# A nanobody against a reductase C-terminal domain

A tryptophan at the head of a tryptophan-phenylalanine-tryptophan run is the landmark of this site. The target is a reductase C-terminal domain-containing protein from Alphaproteobacteria, possibly just one domain of it, and the binder is a 120-residue nanobody. All structures and binding outcomes here are computational estimates, and none has been measured.

Target sequence: MQSSYKPYPWFWSDQFDVKLQIAGLNNGYDQTLVRKGAREGGQSVWYFKKGTLIAVDAMNDATSYLIASRLIRNKVSPSAEIVVDSNYNLKSLLN

Starting nanobody: QVQLVETGGGLVQAGGSLRLSCAASGNTSGIYIMGWFRQAPGKQRELVAAIMNNGLINYADSVKGRFTISRDNTKGSVYLQMNSLKPEDTAVYYCAALAQVSGDYYRKYWGRGTQVTVSS

Predicted structure:
């Protein structure tokens, strides 16, 4: 049985307003991945350049923003498999 | 405050094409993403296509390969070219935008919609 992952709409939630927090600069990205947030309507777009994480746009997802900011600062680049797995605890990458 | 006005809807036979346009006015400088949603009678509104200010595009699976979204960043306008139309594409099509209000706070704006009817 194949599990299919479908990207969330980039700006979408049922809420009227969106808190958008941007970590890093996405200039020169060559790959993007969408991650579902833990909260309803939360999501984030992760930008990579040659396997390096360079930016994240977090929508109603402050946890992902905070973790991504530290990952970018520390030059830690998670795999695509980790990013798209919404059940993976991103905080574990900060060790 | 962003205002969105859709044009280009109408009646078309199956297999035909239509091009929708959405003009944005007001405080358009903070627009992060624009796109198209549709709502058929008795159904929930669904995403059709969206384009970010950096050019990233997302399509619903049901329209991939048939519809093309594009944006004129100079004018803040977004377009939806709809080819190979099917009766199930019949719906009111709404332009939508996510635009900055203040700081990291963004708001969704909706147009009034334009009817697309695809006859068999």
């Amino acid at each position: 049985m194949q599990s299919s992952y479908k990207p969330y709409p980039w700006f979408w939630s049922d809420q009227f307003d969106v808190k958008l927090q941007i970590a890093g600069l996405n200039n020169g990205y060559d790959q993007t991945l969408v991650r579902k947030g833990a909260r309803e309507g939360g999501q984030s777009v992760w930008y990579f350049k040659k396997g390096t994480l360079i930016a994240v746009d977090a929508m109603n997802d402050a946890t992902s923003y905070l973790i991504a900011s530290r990952l970018i600062r520390n030059k830690v680049s998670p795999s695509a498999e980790i990013v798209v797995d919404s059940n993976y605890n991103l905080k574990s990458l900060l060790n | 405050q962003v205002q969105l006005v859709e044009t280009g809807g109408g009646l078309v036979q199956a297999g035909g094409s239509l091009r929708l346009s959405c003009a944005a006015s007001g405080n358009t400088s903070g627009i992060y993403i624009m796109g198209w949603f549709r709502q058929a009678p008795g159904k929930q509104r669904e995403l059709v296509a969206a384009i970010m200010n950096n050019g990233l595009i997302n399509y619903a699976d049901s329209v991939k390969g048939r519809f093309t979204i594009s944006r004129d960043n100079t004018k803040g306008s977004v377009y939806l070219q709809m080819n190979s139309l099917k009766p199930e594409d019949t719906a009111v099509y709404y332009c939508a935008a996510l635009a900055q209000v203040s700081g990291d706070y963004y708001r969704k704006y909706w147009g009034r919609g334009t009817q697309v009817t695809v006859s068999s």

Numbering runs sequentially along each chain. At the start, binder Ile33, Met52, Leu56 and Asn58 surround target Trp10, while the binder's CDR3 loop pairs backbone to backbone with target Phe16, Val18 and Leu20. Each candidate makes replacements in the incumbent, the best design so far, and is compared with it.

## CDR2 and its surroundings

Q: What does Leu56Thr do to predicted binding?

A: Nothing notable, so the incumbent stays. In CDR2, leucine rests against target Trp10 and Thr32, whereas threonine hydrogen-bonds to target Tyr29. Binder Asp104 also loses touch with target Gln21. The new polar contact may roughly offset the lost packing.

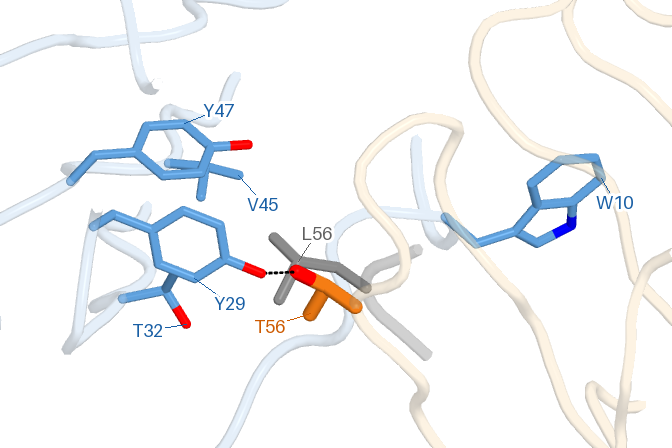
Leu56Thr near target Trp10, Tyr29 and Thr32, with the old side chain gray, the new one orange and target residues blue. Each close-up shows one of several predicted models, with close polar atoms joined by dashes; the text follows the consensus of the predictions, so the two can differ.

Q: What happens to binding in the Met52Arg candidate?

A: It is predicted to go up, making this the incumbent. Methionine in CDR2 lies against target Trp10, while arginine only grazes target Gln43, Val45, Tyr47 and Met59. A long chain with a polar tip may suit that mixed surface, but such light contacts do not explain the gain.

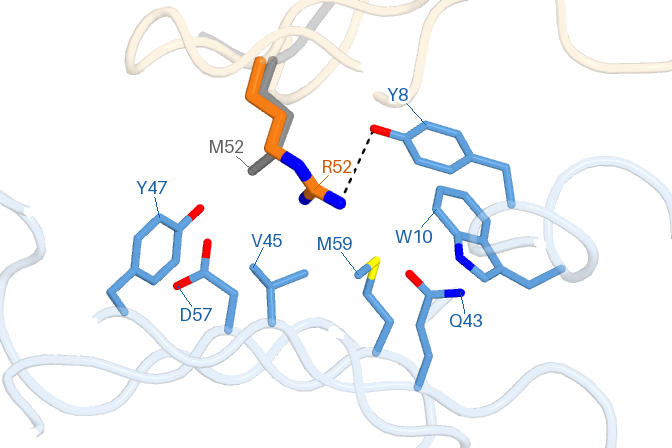
Met52Arg among target Trp10, Gln43, Val45, Tyr47 and Met59.

Q: Claim: the candidate with Tyr32His, Gly55Lys and Ala97Val binds better than the incumbent. Agree or disagree?

A: Disagree; it is predicted to bind far worse, with no reliable placement on the target. In the incumbent, Tyr32 of CDR1 lies against target Leu20 and Asp57 and hydrogen-bonds to the latter. Gly55 only brushes target Tyr29, and Ala97 in CDR3 has no steady contact. The shorter histidine is a plausible culprit, but no replacement is isolated.

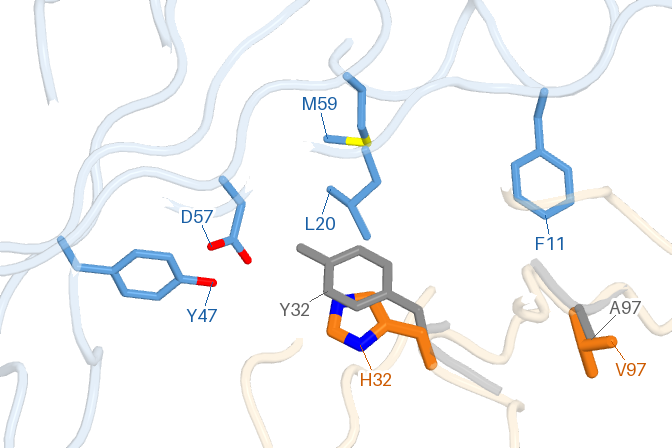
Tyr32His and Ala97Val laid onto the earlier design's pose, near target Phe11, Leu20 and Asp57.

Q: Would Gly55Asn, Asn58Asp and Asp104Thr together compromise the binder's hold?

A: Unlikely; the hold is predicted to tighten, and all three carry forward. Position 55 still just skims target Tyr29. Asn58 has no steady partner in the incumbent, but aspartate, a good acceptor, hydrogen-bonds to target Tyr8 and nestles against it. In CDR3, Thr104 keeps the backbone bond to target Leu20 and trades contact with target Lys19 for Gln21. Binder Leu47 also reaches target Pro7. The credit belongs to the set.

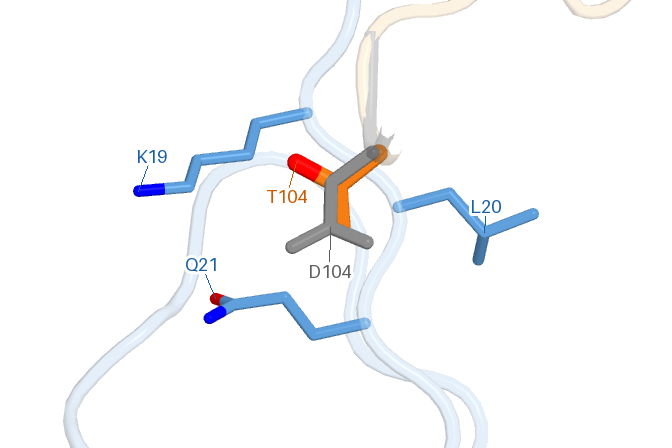
Asp104Thr beside target Lys19, Leu20 and Gln21.

Q: Is predicted binding better after Asn54Ser, or not?

A: Not better; it is about unchanged, and the incumbent stays. Both side chains hydrogen-bond to target Tyr47. Serine gives up contact with target Asn26, settles against Tyr47 and adds a backbone hydrogen bond with target Tyr29. Binder Arg52 gains a bond to target Gln43, while binder Ala96 leaves target Phe11. Either compact polar residue seems to serve.

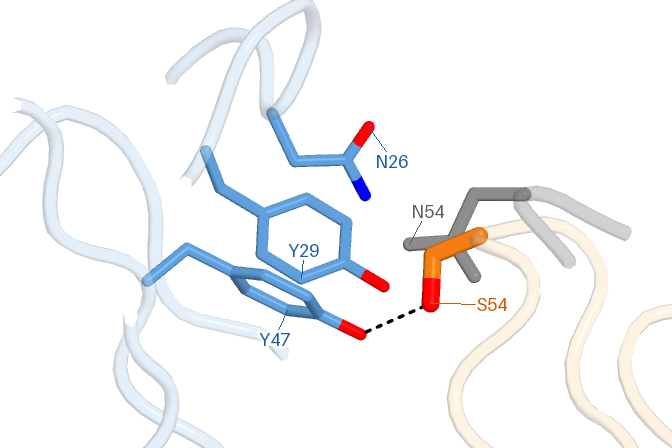
Asn54Ser with target Asn26, Tyr29 and Tyr47.

Q: If the binder carried Leu56Arg, would binding get stronger?

A: No, it is predicted to weaken sharply. Leucine now sits against target Tyr29, Thr32 and Tyr47. Arginine hydrogen-bonds to Thr32 but loses both rings. Since threonine was tolerated earlier, the trouble is probably length or charge rather than polarity itself.

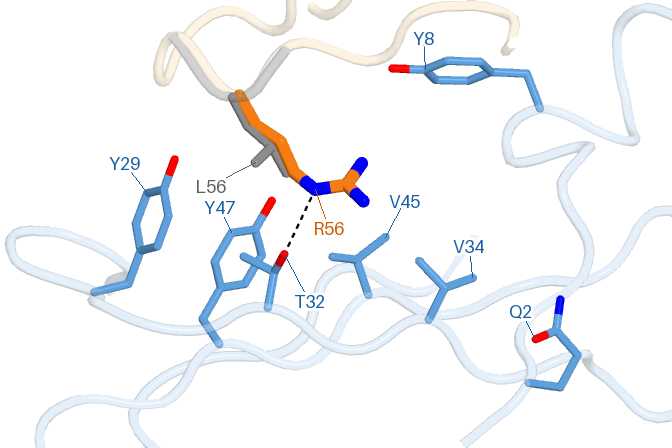
Leu56Arg near target Tyr29, Thr32 and Tyr47.

## The target's Asp17 and Gln43

Q: What do Asn53Arg, Asn54Ser and Tyr105Arg do to predicted binding?

A: They strengthen it, giving a new incumbent. In CDR3, Tyr105 leans on target Lys19, whereas arginine forms a salt bridge with target Asp17, already the partner of binder Arg107. Position 53 has no steady contact before or after. Ser54 repeats its bonds to target Tyr29 and Tyr47, binder Arg52 bonds to target Gln43, and binder Thr104 closes against target Leu20. Serine alone changed little, so the salt bridge is an attractive explanation, though it is not isolated.

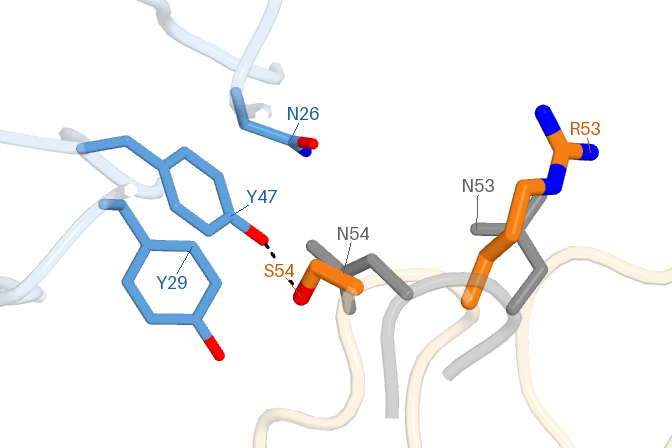
Asn54Ser and Asn53Arg, with target Asn26, Tyr29 and Tyr47.

Q: What happens to binding with Arg52Ile, Leu56Thr and Arg107Asp?

A: It is predicted to fall steeply, and no dependable bound arrangement emerges. In the incumbent, Arg52 meets target Tyr8 and Gln43, Leu56 touches target Thr32, and Arg107 pairs with target Asp17. Isoleucine cannot make arginine's hydrogen bond, and Asp107 would face a like charge. Either could matter, as could the combination.

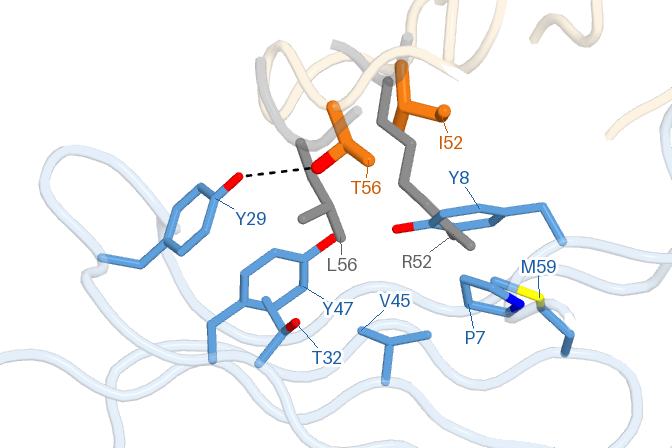
Arg52Ile and Leu56Thr near target Tyr8, Thr32 and Tyr47.

Q: Claim: the candidate with Tyr32Lys, Ser54Asp and Arg105Ser is the better binder. Agree or disagree?

A: Disagree; predicted binding is far worse, and the docking is too uncertain to read new contacts. The replacements remove the ring lying against target Leu20 and Asp57, put a charge beside target Tyr47, and take away a salt-bridge partner of target Asp17. The blame cannot be divided.

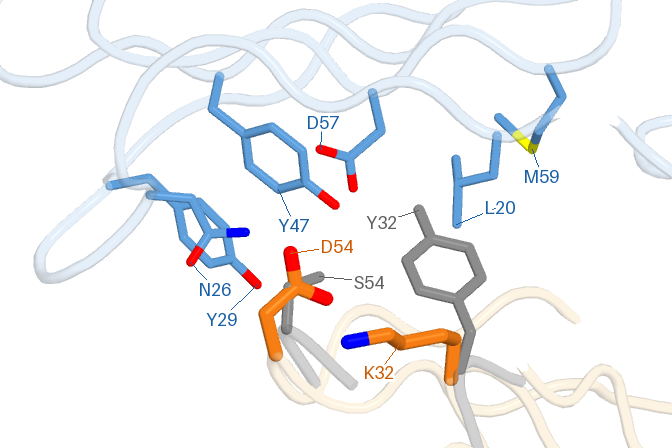
Ser54Asp and Tyr32Lys laid onto the earlier design's pose, near target Leu20, Tyr47 and Asp57.

Q: Would Arg52Thr compromise the binder's hold?

A: Yes, it is predicted to loosen. Threonine gives up arginine's contacts with target Tyr8 and Gln43, and the binder shifts so that its residues 52, 56 and 58 meet target Tyr5. Binder Leu47 and Ala50 leave target Tyr8, and binder Ser54 swaps its bond to target Tyr47 for one to Asn26. Arginine's reach probably helps keep CDR2 seated.

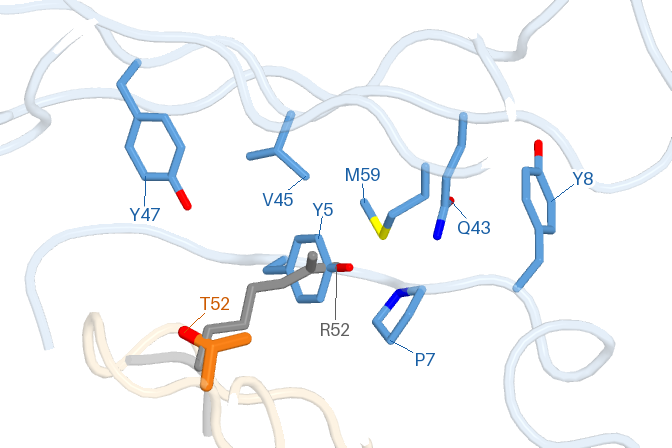
Arg52Thr with target Tyr5, Tyr8 and Gln43.

Q: Is binding better after Arg52Lys, Ser54Ala and Leu56Val, or not?

A: Not better; it is predicted to be worse. Lysine retains the bond to target Gln43, adds one to target Tyr8 and touches target Val45. Alanine keeps the backbone bond to target Tyr29 but has no hydroxyl for target Tyr47, and valine still meets target Thr32. Binder Arg53 even gains a salt bridge with target Asp57. The missing hydroxyl may matter, but the contacts do not settle the cause.

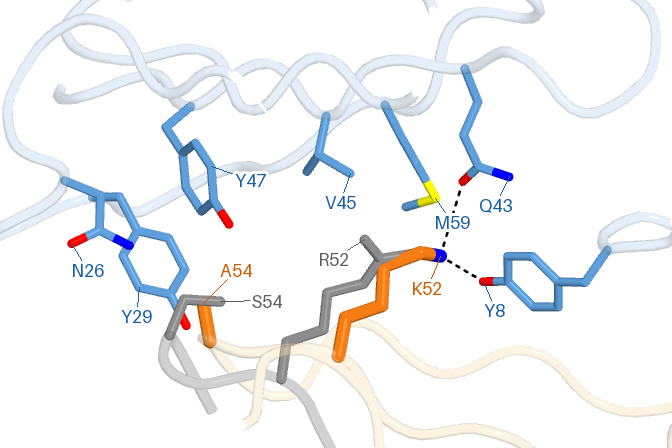
Arg52Lys and Ser54Ala near target Tyr8, Tyr29, Gln43 and Tyr47.

## The target's tyrosines and Val18 strand

Q: If the binder carried Asn55Gly, would binding get stronger?

A: No, it is predicted to stay about the same, so Asn55 remains. Both residues merely brush target Tyr29. This suggests that the earlier gain involving Gly55Asn owed more to Asn58Asp, Asp104Thr or both.

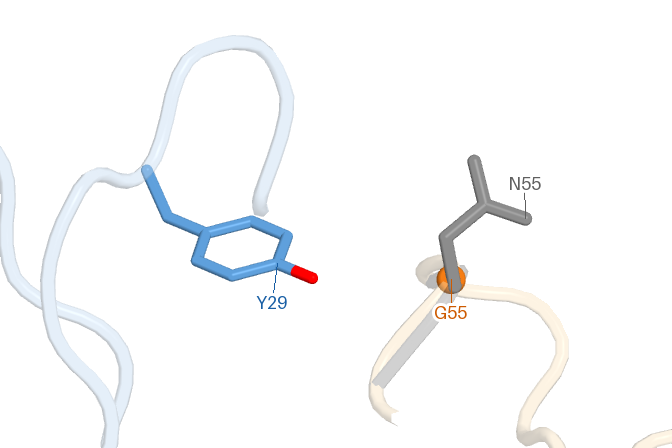
Asn55Gly beside target Tyr29.

Q: What does Tyr106Phe do to predicted binding?

A: It weakens it. Both CDR3 rings lie against target Val18 and Leu20, and the backbone bond to Val18 survives. Nearby, binder Arg107 loses its packing against target Asp17, and binder Lys108 gains a bond to the backbone of target Gln15. The hydroxyl appears useful, though no direct contact shows why.

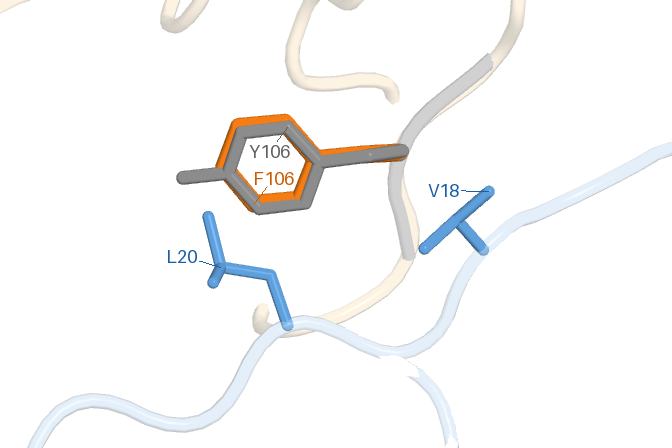
Tyr106Phe against target Val18 and Leu20.

Q: What happens to binding with Ile33Ser, Arg52Leu and Thr104Phe?

A: It is predicted to drop a long way. Ile33 in CDR1 fits against target Tyr8 and Trp10, but serine scarcely reaches Trp10. Leu52 finds no steady partner in place of target Tyr8 and Gln43. Phe104 keeps the backbone bond to target Leu20 and lies along target Lys19 and Gln21. The binder moves, and its Leu47, Ala50 and Asp58 lose contacts with target Tyr8. Uncovering that ring may be the cost of this combination.

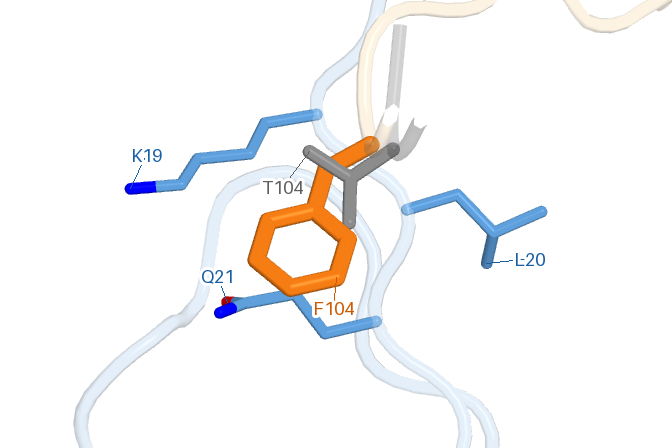
Thr104Phe beside target Lys19, Leu20 and Gln21.

Q: Claim: the candidate with Ser54Trp, Asp58Leu and Ala96Met outbinds the incumbent. Agree or disagree?

A: Disagree; it is predicted to bind far worse. Tryptophan keeps the backbone bond to target Tyr29 but leaves target Tyr47 for Asn26. Leucine retains contact with target Pro7 and loses Tyr8, while methionine meets target Phe11 more faintly than alanine does. Binder Ile33, Leu47 and Ala50 also part from Tyr8. Lost polar anchors and added bulk may both contribute.

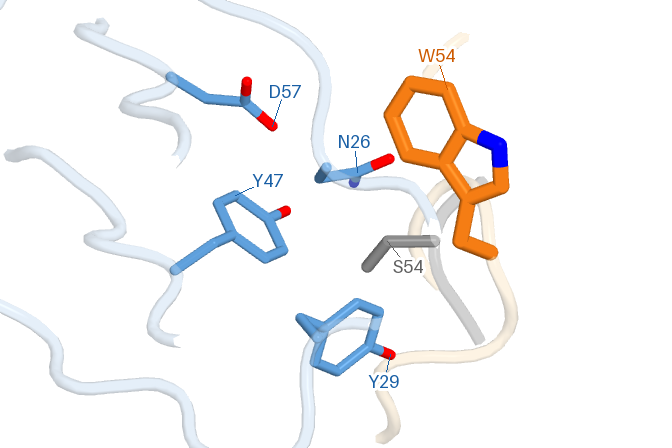
Ser54Trp near target Asn26, Tyr29 and Tyr47.

## Beside the target's Phe11

Q: Would Ala96Phe compromise the binder's hold?

A: Unlikely; the predicted hold is about the same, and the incumbent stays. At the base of CDR3, either residue contacts target Phe11. Binder Lys108 gains contact with target Trp10, while binder Arg52 loses its bond to target Gln43. There seems to be room for a ring, with no net reward.

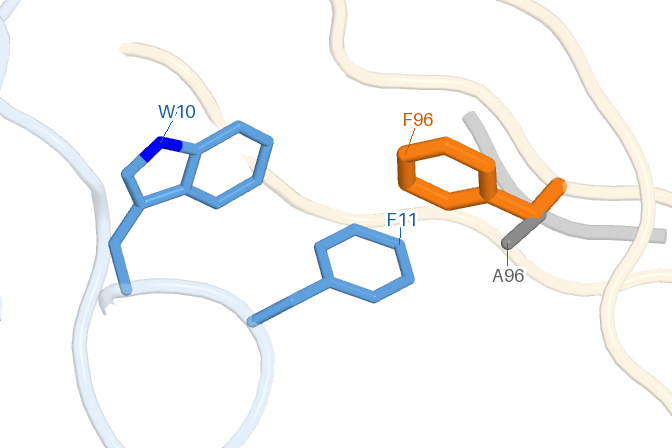
Ala96Phe beside target Trp10 and Phe11.

Q: Is predicted binding better after Ala97Ile, or not?

A: Not better; it is essentially unchanged, so Ala97 stays. Alanine and isoleucine both only graze target Phe11, so the extra hydrophobic bulk probably adds little to the interface.

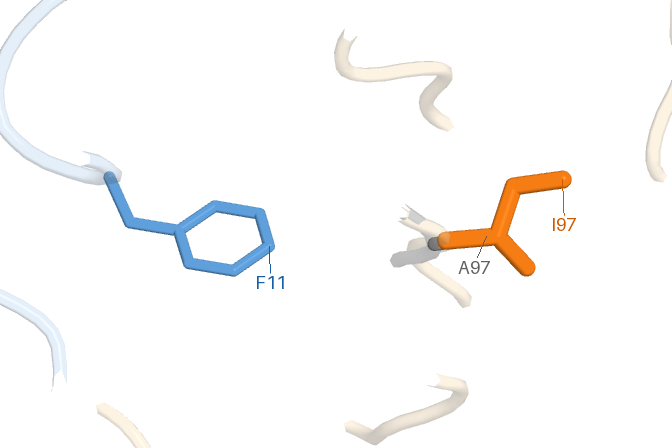
Ala97Ile near target Phe11.

## The whole interface

The best design carries Met52Arg, Asn53Arg, Asn54Ser, Gly55Asn, Asn58Asp, Asp104Thr and Tyr105Arg. Its interface is modelled with confidence, and it is predicted to bind far better than the starting nanobody.

Final sequence: QVQLVETGGGLVQAGGSLRLSCAASGNTSGIYIMGWFRQAPGKQRELVAAIRRSNLIDYADSVKGRFTISRDNTKGSVYLQMNSLKPEDTAVYYCAALAQVSGTRYRKYWGRGTQVTVSS

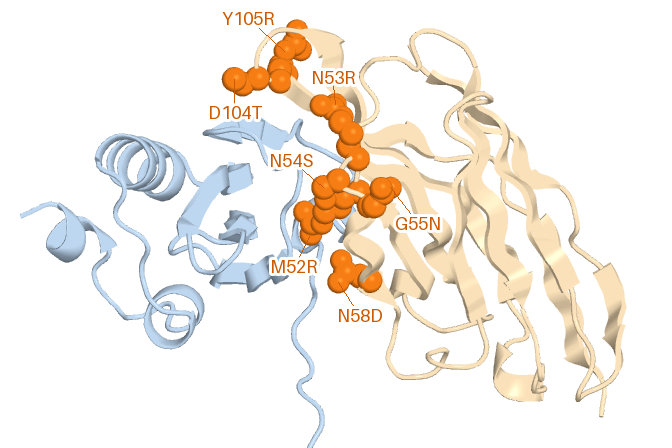
The whole final complex, with the target pale blue, the binder pale orange and side chains that differ from the start as orange spheres.

The predictions favor a binder that covers the target's aromatic residues. Binder Ile33, Leu47, Ala50, Arg52 and Asp58 surround target Tyr8, with aspartate supplying a hydrogen bond. Binder Phe37, Leu98 and Trp110 help cover target Trp10, Phe11 and Trp12. In CDR2, position 52 does best with long, polar arginine, 54 with serine or asparagine to bond to target Tyr47, and 56 with a modest, uncharged side chain.

Along the target's Val18 strand, the predictions favor backbone pairing through binder Thr104 and Tyr106, with Lys108 bonding to the backbone nearby. They also favor keeping Arg105 and Arg107 at target Asp17 and Tyr32 at target Leu20 and Asp57, although these were only changed in combinations. Binder positions 55, 96 and 97 show some latitude. The clearest replacements to avoid are arginine at 56, threonine at 52 and phenylalanine at 106, and combinations that pull the binder away from target Tyr8 also fare poorly.